Biochemist: The target is the molybdopterin synthase sulfur carrier subunit from Pseudomonadota: MIQLRYFASLREQLGRDTEAIEPSAGATVAELRAFLCARGEPWAAALAPEQRILAAVNQEMARPDSGVADGDEVAFFPPVTGG

The starting antibody Fv, numbered sequentially along each chain, is: VH: EVQLVESGGGLVQPGGSLRLSCAASGFPFEYYYMNWVRQAPGKGLEWVGEIEILLDDGTTHYAESVKGRFTISRDDSKNSLYLQMNSLKTEDTAVYYCARSDYIFTGFYRKNIGPAPWGQGTTVTVSS VL: DIVMTQTPLSLSVTPGQPASISCKSSQSLLDSDGTYALNWVLQKPGQSPQRLIYEVSKRVSGVPDRFSGSGSGTDFTLKISRVEAEDVGVYYCMQSLGPSTFGQGTKLEIK

Predicted complex (target, then binder):
Amino acid sequence: MIQLRYFASLREQLGRDTEAIEPSAGATVAELRAFLCARGEPWAAALAPEQRILAAVNQEMARPDSGVADGDEVAFFPPVTGG
Amino acid sequence: EVQLVESGGGLVQPGGSLRLSCAASGFPFEYYYMNWVRQAPGKGLEWVGEIEILLDDGTTHYAESVKGRFTISRDDSKNSLYLQMNSLKTEDTAVYYCARSDYIFTGFYRKNIGPAPWGQGTTVTVSS
Amino acid sequence: DIVMTQTPLSLSVTPGQPASISCKSSQSLLDSDGTYALNWVLQKPGQSPQRLIYEVSKRVSGVPDRFSGSGSGTDFTLKISRVEAEDVGVYYCMQSLGPSTFGQGTKLEIK
């Protein structure tokens, strides 16, 4: 299972902070995000491609094309604005 | 692996200017806040400033001792951090370190826990 | 700026003996998540600084368990249960609640 974590306002928008999904949902951060968007609301709005959402894989910041494997932890969160 | 390599240090007279560079590799540089930290000879560590990611408008923060004289910038296409130092004083003599901000992920948010890892440093000497 | 004050500024320790370093901050380091934003950094001779401990007591991966941190509010302590020769260097406390600031450093030497 891939372990998803949602932080900050994203956690509030989705109404949850964690879930587990099958590795078949996607092999990259971008694919996982698209999979989640395809669920419909509230995911479609919260993770829409135009939203500024960052990701981390196993506690390291990740790019959209970063790989994701079974057993990985993937976090999604909005960027921090201001100092 | 994360690598940070500072360059551009040297000898400069008081009132002069110098530009330091830091070449980064081994991580997605554009997603990390970056820091400059300095160490005067025989003294402790002093945080100089920080630049946020450009997604957050690239906001800069400075220690009071350098405000108005030093400018931090970044070029994400070159994985590079810069420190422009103007109106240099003898008390600016130090080894200057480039450091990445480190994060932990709490149950609520991503938390910045300060600079780590650090580069090897580049030496600036301000002397008449 | 949050001022960090360390004591002592130097220690000379016989190998195998304990060491203790105190750090005080000018204001509480309590973060909004209920943790304290206090870190310990070591600079070994001729090397760049490296973090040992974050959030008061959490060791960075690879840091031996003879290093321990404790404290809350404005008062924090780093302890080394048995000092080894490789532990020589300068220890700094550092706050990460706001723009990072460091204590003056504590130089640890072996007798």
């Amino acid at each position: 299972m891939i372990q998803l974590r949602y932080f900050a306002s994203l956690r509030e928008q989705l109404g949850r902070d964690t879930e587990a999904i099958e590795p078949s949902a996607g092999a990259t951060v971008a694919e996982l995000r698209a999979f989640l968007c395809a669920r419909g609301e509230p995911w479609a709005a919260a993770l829409a491609p135009e939203q500024r959402i960052l990701a981390a894989v196993n506690q390291e910041m990740a790019r959209p094309d970063s790989g994701v494997a079974d057993g990985d932890e993937v976090a999604f969160f909005p960027p921090v604005t201001g100092g | 692996e994360v690598q940070l390599v500072e360059s551009g240090g040297g000898l400069v007279q008081p009132g002069g200017s110098l530009r330091l560079s830091c070449a980064a590799s081994g991580f997605p540089f554009e997603y990390y806040y970056m820091n400059w930290v300095r160490q005067a000879p025989g003294k402790g560590l002093e945080w100089v400033g920080e630049i946020e990611i450009l997604l957050d408008d690239g906001t800069t923060h400075y220690a009071e001792s350098v405000k108005g004289r030093f400018t931090i910038s970044r070029d994400d296409s070159k994985n590079s951090l810069y420190l422009q130092m103007n109106s240099l004083k003898t008390e600016d003599t130090a080894v200057y370190y480039c450091a990445r901000s480190d994060y932990i992920f709490t149950g609520f948010y991503r938390k910045n826990i300060g600079p780590a890892p650090w580069g090897q440093g580049t030496t600036v000497t301000v002397s008449s | 700026d949050i001022v960090m004050t360390q004591t002592p500024l130097s220690l000379s320790v016989t190998p195998g003996q304990p060491a203790s370093i105190s750090c005080k901050s000018s204001q509480s380091l309590l973060d909004s998540d209920g943790t304290y934003a206090l870190n310990w950094v070591l600079q070994k001779p001729g090397q760049s600084p490296q973090r040992l401990i974050y959030e008061v007591s959490k060791r960075v991966s690879g840091v031996p368990d003879r290093f321990s941190g404790s404290g809350s509010g404005t008062d924090f302590t780093l302890k080394i249960s048995r000092v080894e020769a490789e532990d020589v260097g300068v220890y700094y406390c550092m706050q990460s609640l706001g723009p990072s600031t460091f204590g003056q450093g504590t130089k640890l030497e072996i007798k």

Structural biologist: Every structure and binding outcome here is a computer prediction, not a measurement.

Biochemist: With H: and L: marking the binder's heavy and light chains, will the target be bound less tightly after H:N112L?

Structural biologist: No, about equally tightly, by prediction. Neither asparagine nor leucine at this CDR-H3 position keeps a steady hold on the target. The starting design remains our template, the best so far.

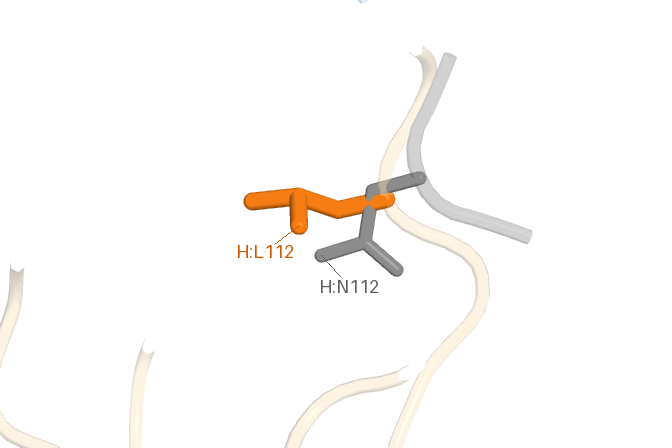
H:N112L is shown with the old side chain gray and the new one orange; target residues, blue in close-ups, are too distant to appear. The close-ups each come from a single predicted structure, whose polar contacts are dashed; only those that persist from model to model count as bonds in the text.

Biochemist: Suppose H:R110V is introduced. What happens to binding?

Structural biologist: It likely improves, making this variant the template. In CDR-H3, H:Arg110 rests against the target's Phe77, whereas valine also meets Phe7 and Val80. A compact, uncharged side chain seems to suit that hydrophobic patch. H:Tyr103 also reaches Val80, and the target's Pro79 exchanges H:Leu55 for H:Asp56.

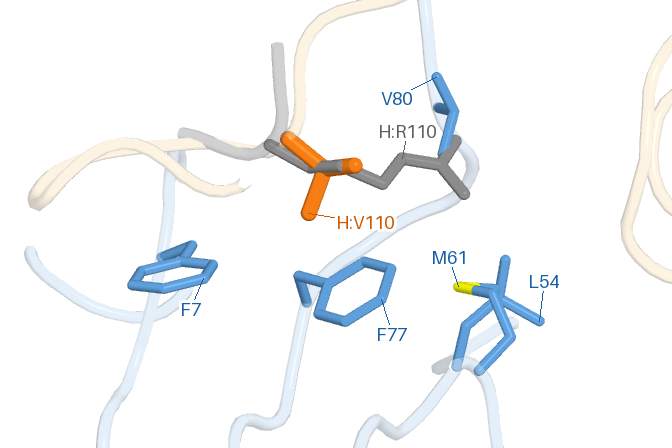
H:R110V is shown with target residues including Phe7, Phe77 and Val80.

Biochemist: True or false: with H:G107D, the binder no longer binds as well as the template.

Structural biologist: False; it is predicted to bind better, and the substitution stays. Glycine and aspartate make the same backbone hydrogen bond to the target's Arg5, so contacts don't explain the gain. Aspartate might restrain CDR-H3 or complement the arginine's charge.

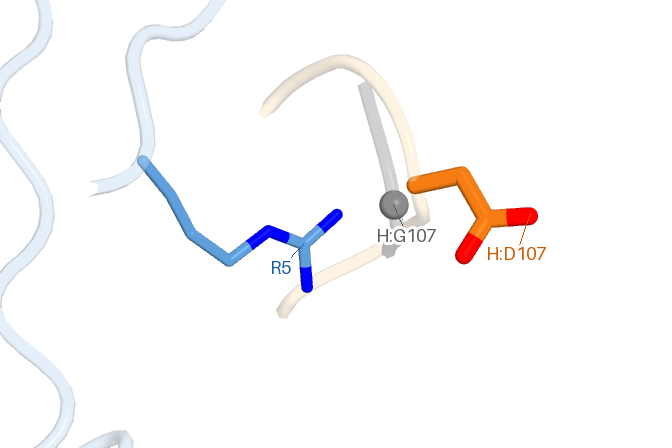
H:G107D is shown beside the target's Arg5.

Biochemist: Will the target be bound less tightly after H:P28G, H:F108K, H:Y109N and H:V110L together?

Structural biologist: Yes, far less tightly in the prediction, so the template stands. In the template, H:Pro28 lies against the target's Met61 and Arg63, H:Phe108 meets Arg11, H:Tyr109 grazes Phe7, and H:Val110 covers the hydrophobic patch. The variant cannot be placed reliably on the target, so its contacts are unknown, and no single substitution can be blamed.

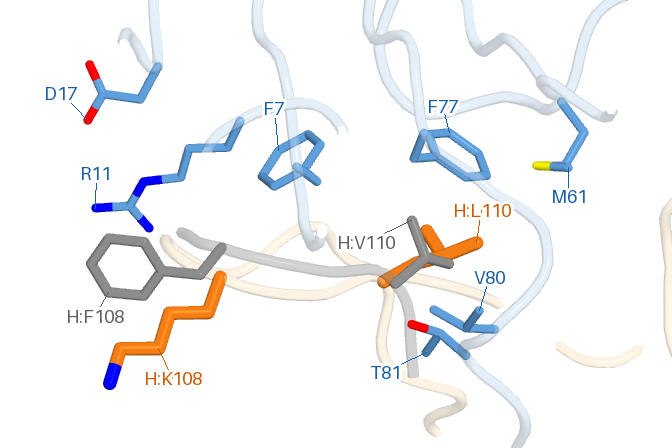
H:V110L and H:F108K are shown with target residues including Phe7, Arg11, Phe77 and Val80.

Biochemist: Suppose we introduce H:E30K. How does binding respond?

Structural biologist: It probably weakens, so glutamate stays. In CDR-H1, H:Glu30 forms a salt bridge with the target's Arg63, while lysine, charged like arginine, finds no stable partner. New contacts elsewhere, including a salt bridge from H:Asp57 to the target's Arg52, apparently fail to compensate.

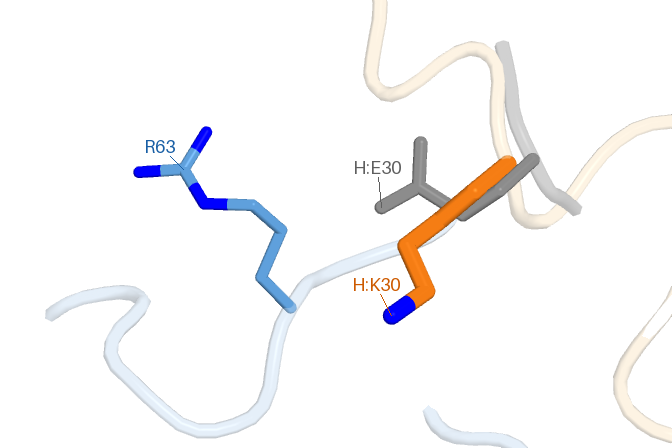
H:E30K is shown beside the target's Arg63.

Biochemist: True or false: with H:L55M and H:D56L, binding falls short of the template's.

Structural biologist: False; predicted binding improves, and both CDR-H2 substitutions carry forward. Methionine keeps leucine's contacts with the target's Arg52 and Leu54, adding Pro79 and a backbone hydrogen bond to Arg52. H:Leu56 trades aspartate's salt bridge with Arg52 for packing against Pro79. Covering that nonpolar ring may outweigh the lost charge pair, though neither substitution can be credited alone.

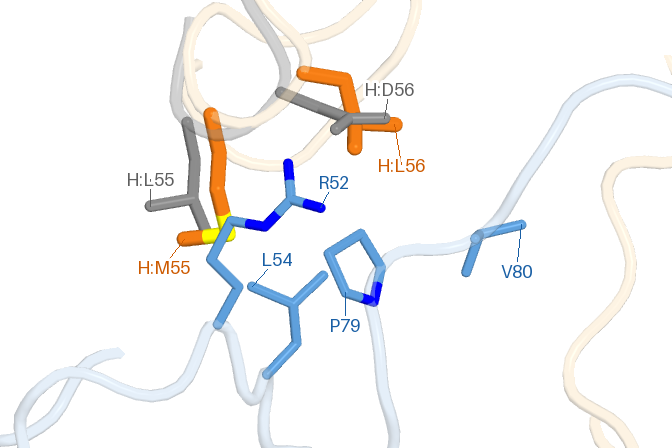
H:L55M and H:D56L are shown with the target's Arg52, Leu54, Pro79 and Val80.

Biochemist: Will the target be held less tightly after H:V110Y?

Structural biologist: Yes, less tightly, as modelled, so valine stays. Tyrosine retains the target's Phe77 and Val80, reaches Pro79 and hydrogen-bonds to the Val80 backbone, but loses Phe7. H:Tyr33 and H:Tyr103 also lose their packing against Val80, suggesting that the large ring displaces its neighbours.

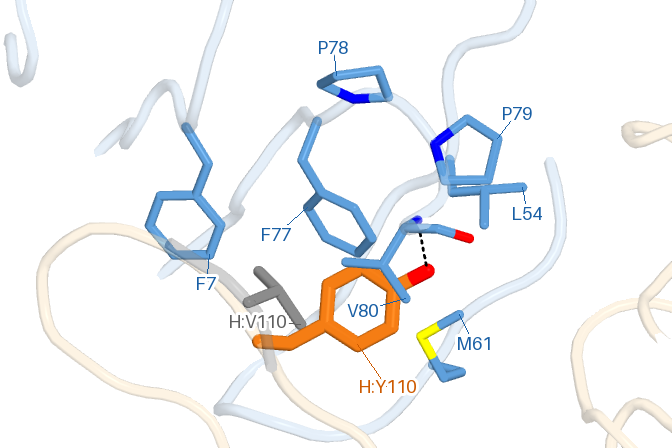
H:V110Y is shown with target residues including Phe7, Phe77, Pro79 and Val80.

Biochemist: Suppose H:E30R, H:Y103V, H:Y109V and L:G98Y go in together. What happens?

Structural biologist: Predicted binding weakens sharply, and the template is unchanged. H:Arg30 loses the salt bridge to the target's Arg63, and H:Val103 loses tyrosine's packing against Met61 and Val80. H:Val109 leaves the target's Ala8 and only brushes Phe7, while L:Tyr98 loses glycine's faint touch on Gly83. The first loss echoes H:E30K, but the effects aren't separable here.

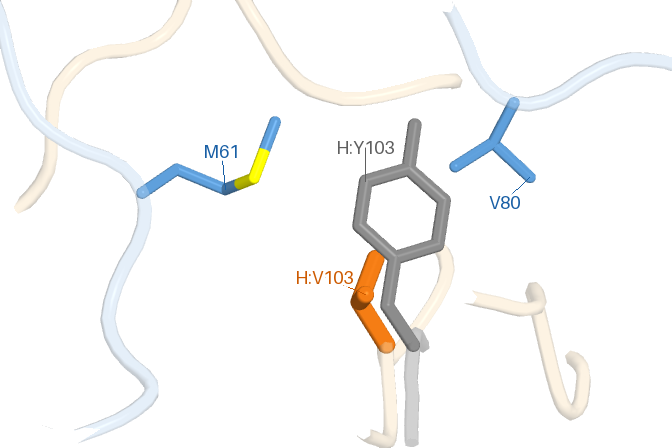
H:Y103V is shown with the target's Met61 and Val80.

Biochemist: True or false: with H:Y109V and L:G98T, the variant binds less well than the template.

Structural biologist: False; it is expected to bind about as well, and neither is adopted. Valine meets the target's Ala8 as tyrosine does, and threonine in CDR-L3 skims Gly83 as glycine does. This suggests that H:Y109V alone doesn't account for the previous variant's drop.

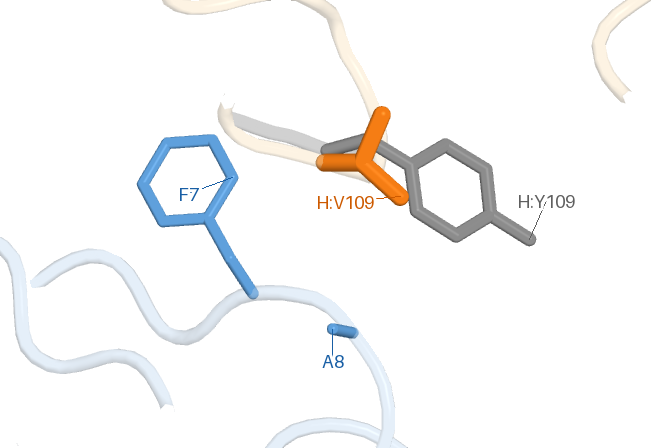
H:Y109V is shown with the target's Phe7 and Ala8.

Biochemist: Will the target be bound less tightly after H:N112L on the current template?

Structural biologist: No, more tightly, by prediction, and this becomes the template. Here asparagine grazes the target's Val80, Thr81 and Gly82, whereas leucine settles against Val80, which H:Tyr33 stops packing against. The same substitution makes little difference in the starting design, so the intervening changes may have brought this position within reach of a nonpolar partner.

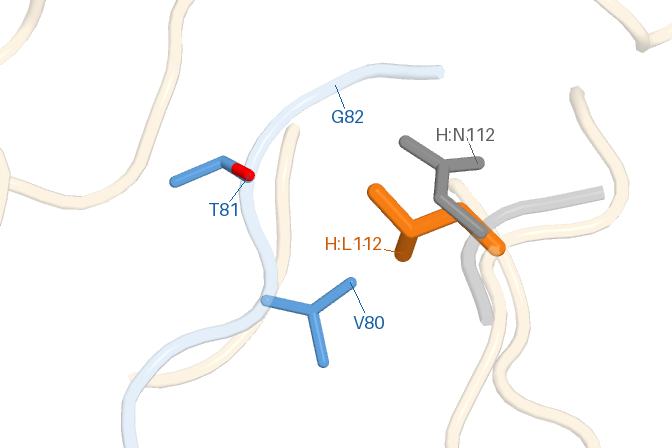
H:N112L is shown with the target's Val80, Thr81 and Gly82.

Biochemist: Suppose L:L97G is introduced. What becomes of binding?

Structural biologist: Little change is predicted, and the template stands. Leucine and glycine both make only glancing contact with the target's Gly83, so this CDR-L3 side chain seems to contribute little.

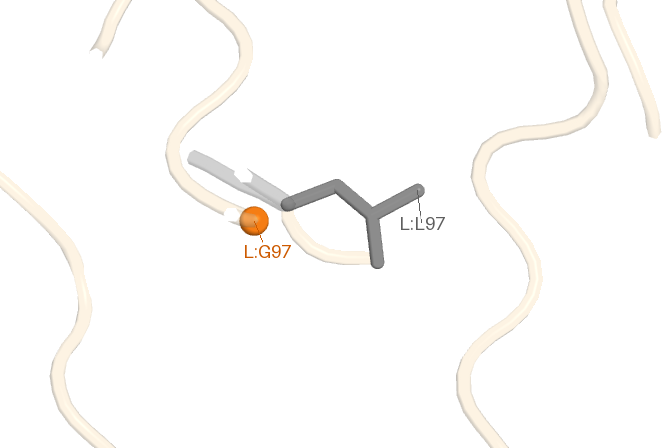
L:L97G is shown with no target residue near enough to draw.

Biochemist: True or false: with H:D57G, H:F108D, H:Y109Q and L:S96I, the binder no longer binds as well as the template.

Structural biologist: False; computed binding improves, and all four are kept. Where H:Phe108 leans on the target's Arg11, aspartate makes a backbone hydrogen bond to it and brings a complementary charge. H:Gln109 grazes the target's Phe7 just as tyrosine does, and positions H:57 and L:96 have no lasting contact before or after. The change at Arg11 is a plausible cause, but no variant isolates it.

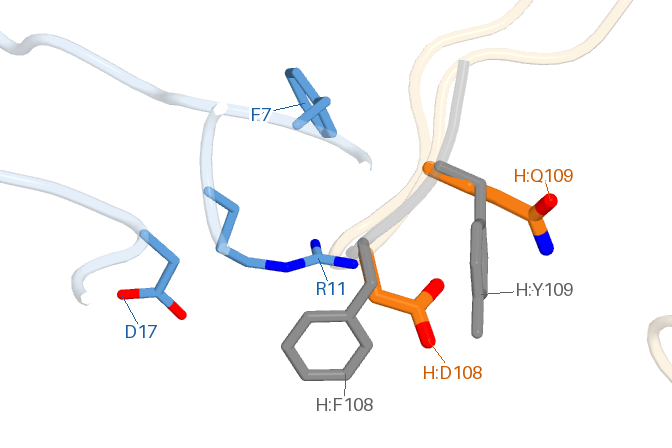
H:F108D and H:Y109Q are shown with the target's Phe7, Arg11 and Asp17.

Biochemist: Will the target be bound less tightly after H:E30R and H:F105L?

Structural biologist: Yes, far less tightly, as predicted, so both are dropped. In the template, H:Glu30 pairs with the target's Arg63, and H:Phe105 nestles among Phe7, Ala56, Gln59 and Phe77. Reversing the charge and removing the ring could both hurt, but the variant's modelled position is too uncertain to reveal its contacts.

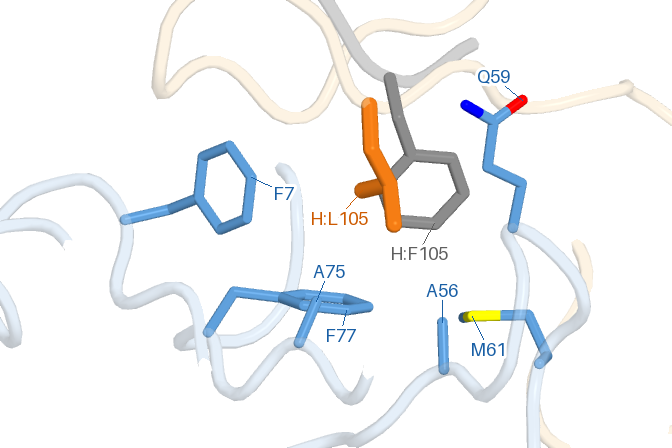
H:F105L is shown with target residues including Phe7, Ala56, Gln59 and Phe77.

Biochemist: Suppose the binder takes H:L54E and H:S101M. What happens to its binding?

Structural biologist: Probably very little, so the template stays. These positions, in CDR-H2 and CDR-H3 respectively, make no persistent target contact with either their old or new side chains.

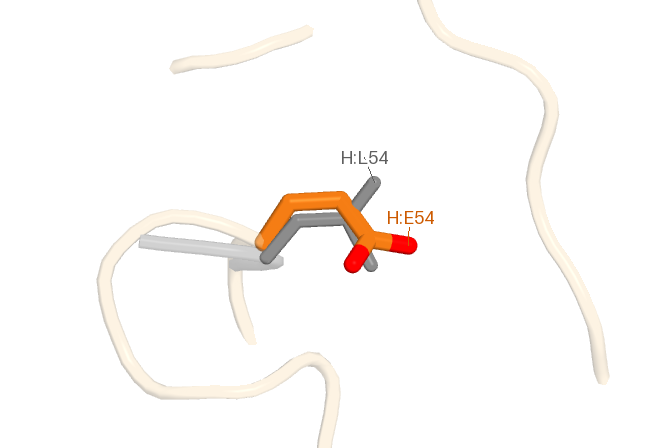
H:L54E is shown with no target residue close enough to appear.

Biochemist: True or false: with H:Y33H, H:M55K, H:Y103I and H:V110I, binding falls below the template's.

Structural biologist: True; predicted binding is much weaker, and none is kept. H:Lys55 retains the target's Leu54 and the backbone hydrogen bond to Arg52, but loses methionine's packing against Arg52 and Pro79. H:Ile103 keeps the target's Met61 but loses Val80. H:His33 preserves tyrosine's hydrogen bond to the Val80 backbone and adds one to Gly82, while H:Ile110 has the same partners as valine. Lost nonpolar packing may outweigh the added contacts, though individual effects are unresolved.

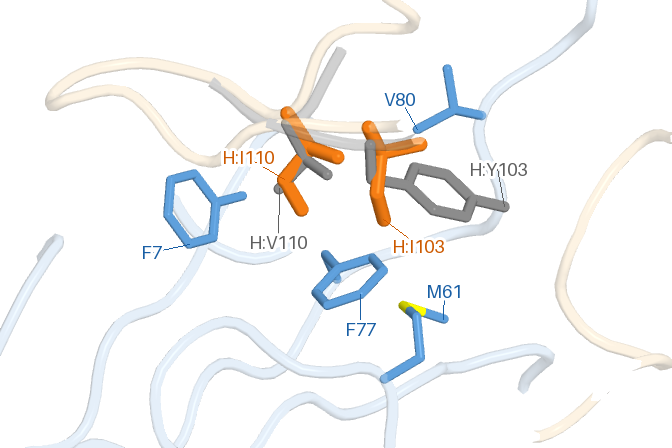
H:V110I and H:Y103I are shown with the target's Phe7, Met61, Phe77 and Val80.

Biochemist: Which design comes out best overall?

Structural biologist: The one carrying H:L55M, H:D56L, H:D57G, H:G107D, H:F108D, H:Y109Q, H:R110V, H:N112L and L:S96I. Its interface is confidently modelled, and it is predicted to bind far better than the start. Its sequence is: VH: EVQLVESGGGLVQPGGSLRLSCAASGFPFEYYYMNWVRQAPGKGLEWVGEIEILMLGGTTHYAESVKGRFTISRDDSKNSLYLQMNSLKTEDTAVYYCARSDYIFTDDQVKLIGPAPWGQGTTVTVSS VL: DIVMTQTPLSLSVTPGQPASISCKSSQSLLDSDGTYALNWVLQKPGQSPQRLIYEVSKRVSGVPDRFSGSGSGTDFTLKISRVEAEDVGVYYCMQILGPSTFGQGTKLEIK

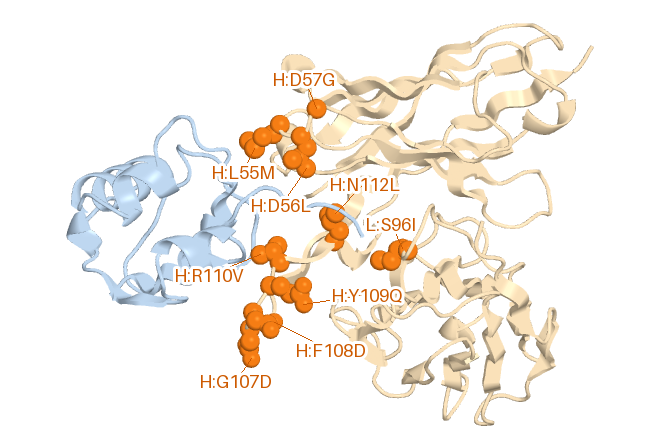
The whole final complex shows the target in pale blue, the binder in pale orange, and side chains that differ from the start as orange spheres.

Biochemist: What does this target want from a binder?

Structural biologist: The predictions favor a heavy-chain interface with a nonpolar centre. H:Phe105 and compact H:Val110 cover the target's Phe7 and Phe77, while H:Tyr103, H:Val110 and H:Leu112 gather around Val80. Hydrophobic H:Met55 and H:Leu56 cover the target's Pro79, and H:Pro28, H:Tyr31 and H:Tyr32 lie against Met61.

Around that centre, they favor an acidic side chain at H:30 facing the target's Arg63, and aspartate at H:107 near Arg5. Aspartate at H:108 near Arg11 fits that pattern, though its support comes from a combined variant.

They argue against positive charge at H:30 and against arginine or tyrosine at H:110. Lysine at H:55 and losing the rings at H:103 or H:105 also look risky, but appear only alongside other substitutions. Positions with little contact mostly make little predicted difference, although H:112 suggests revisiting them once the surrounding interface changes.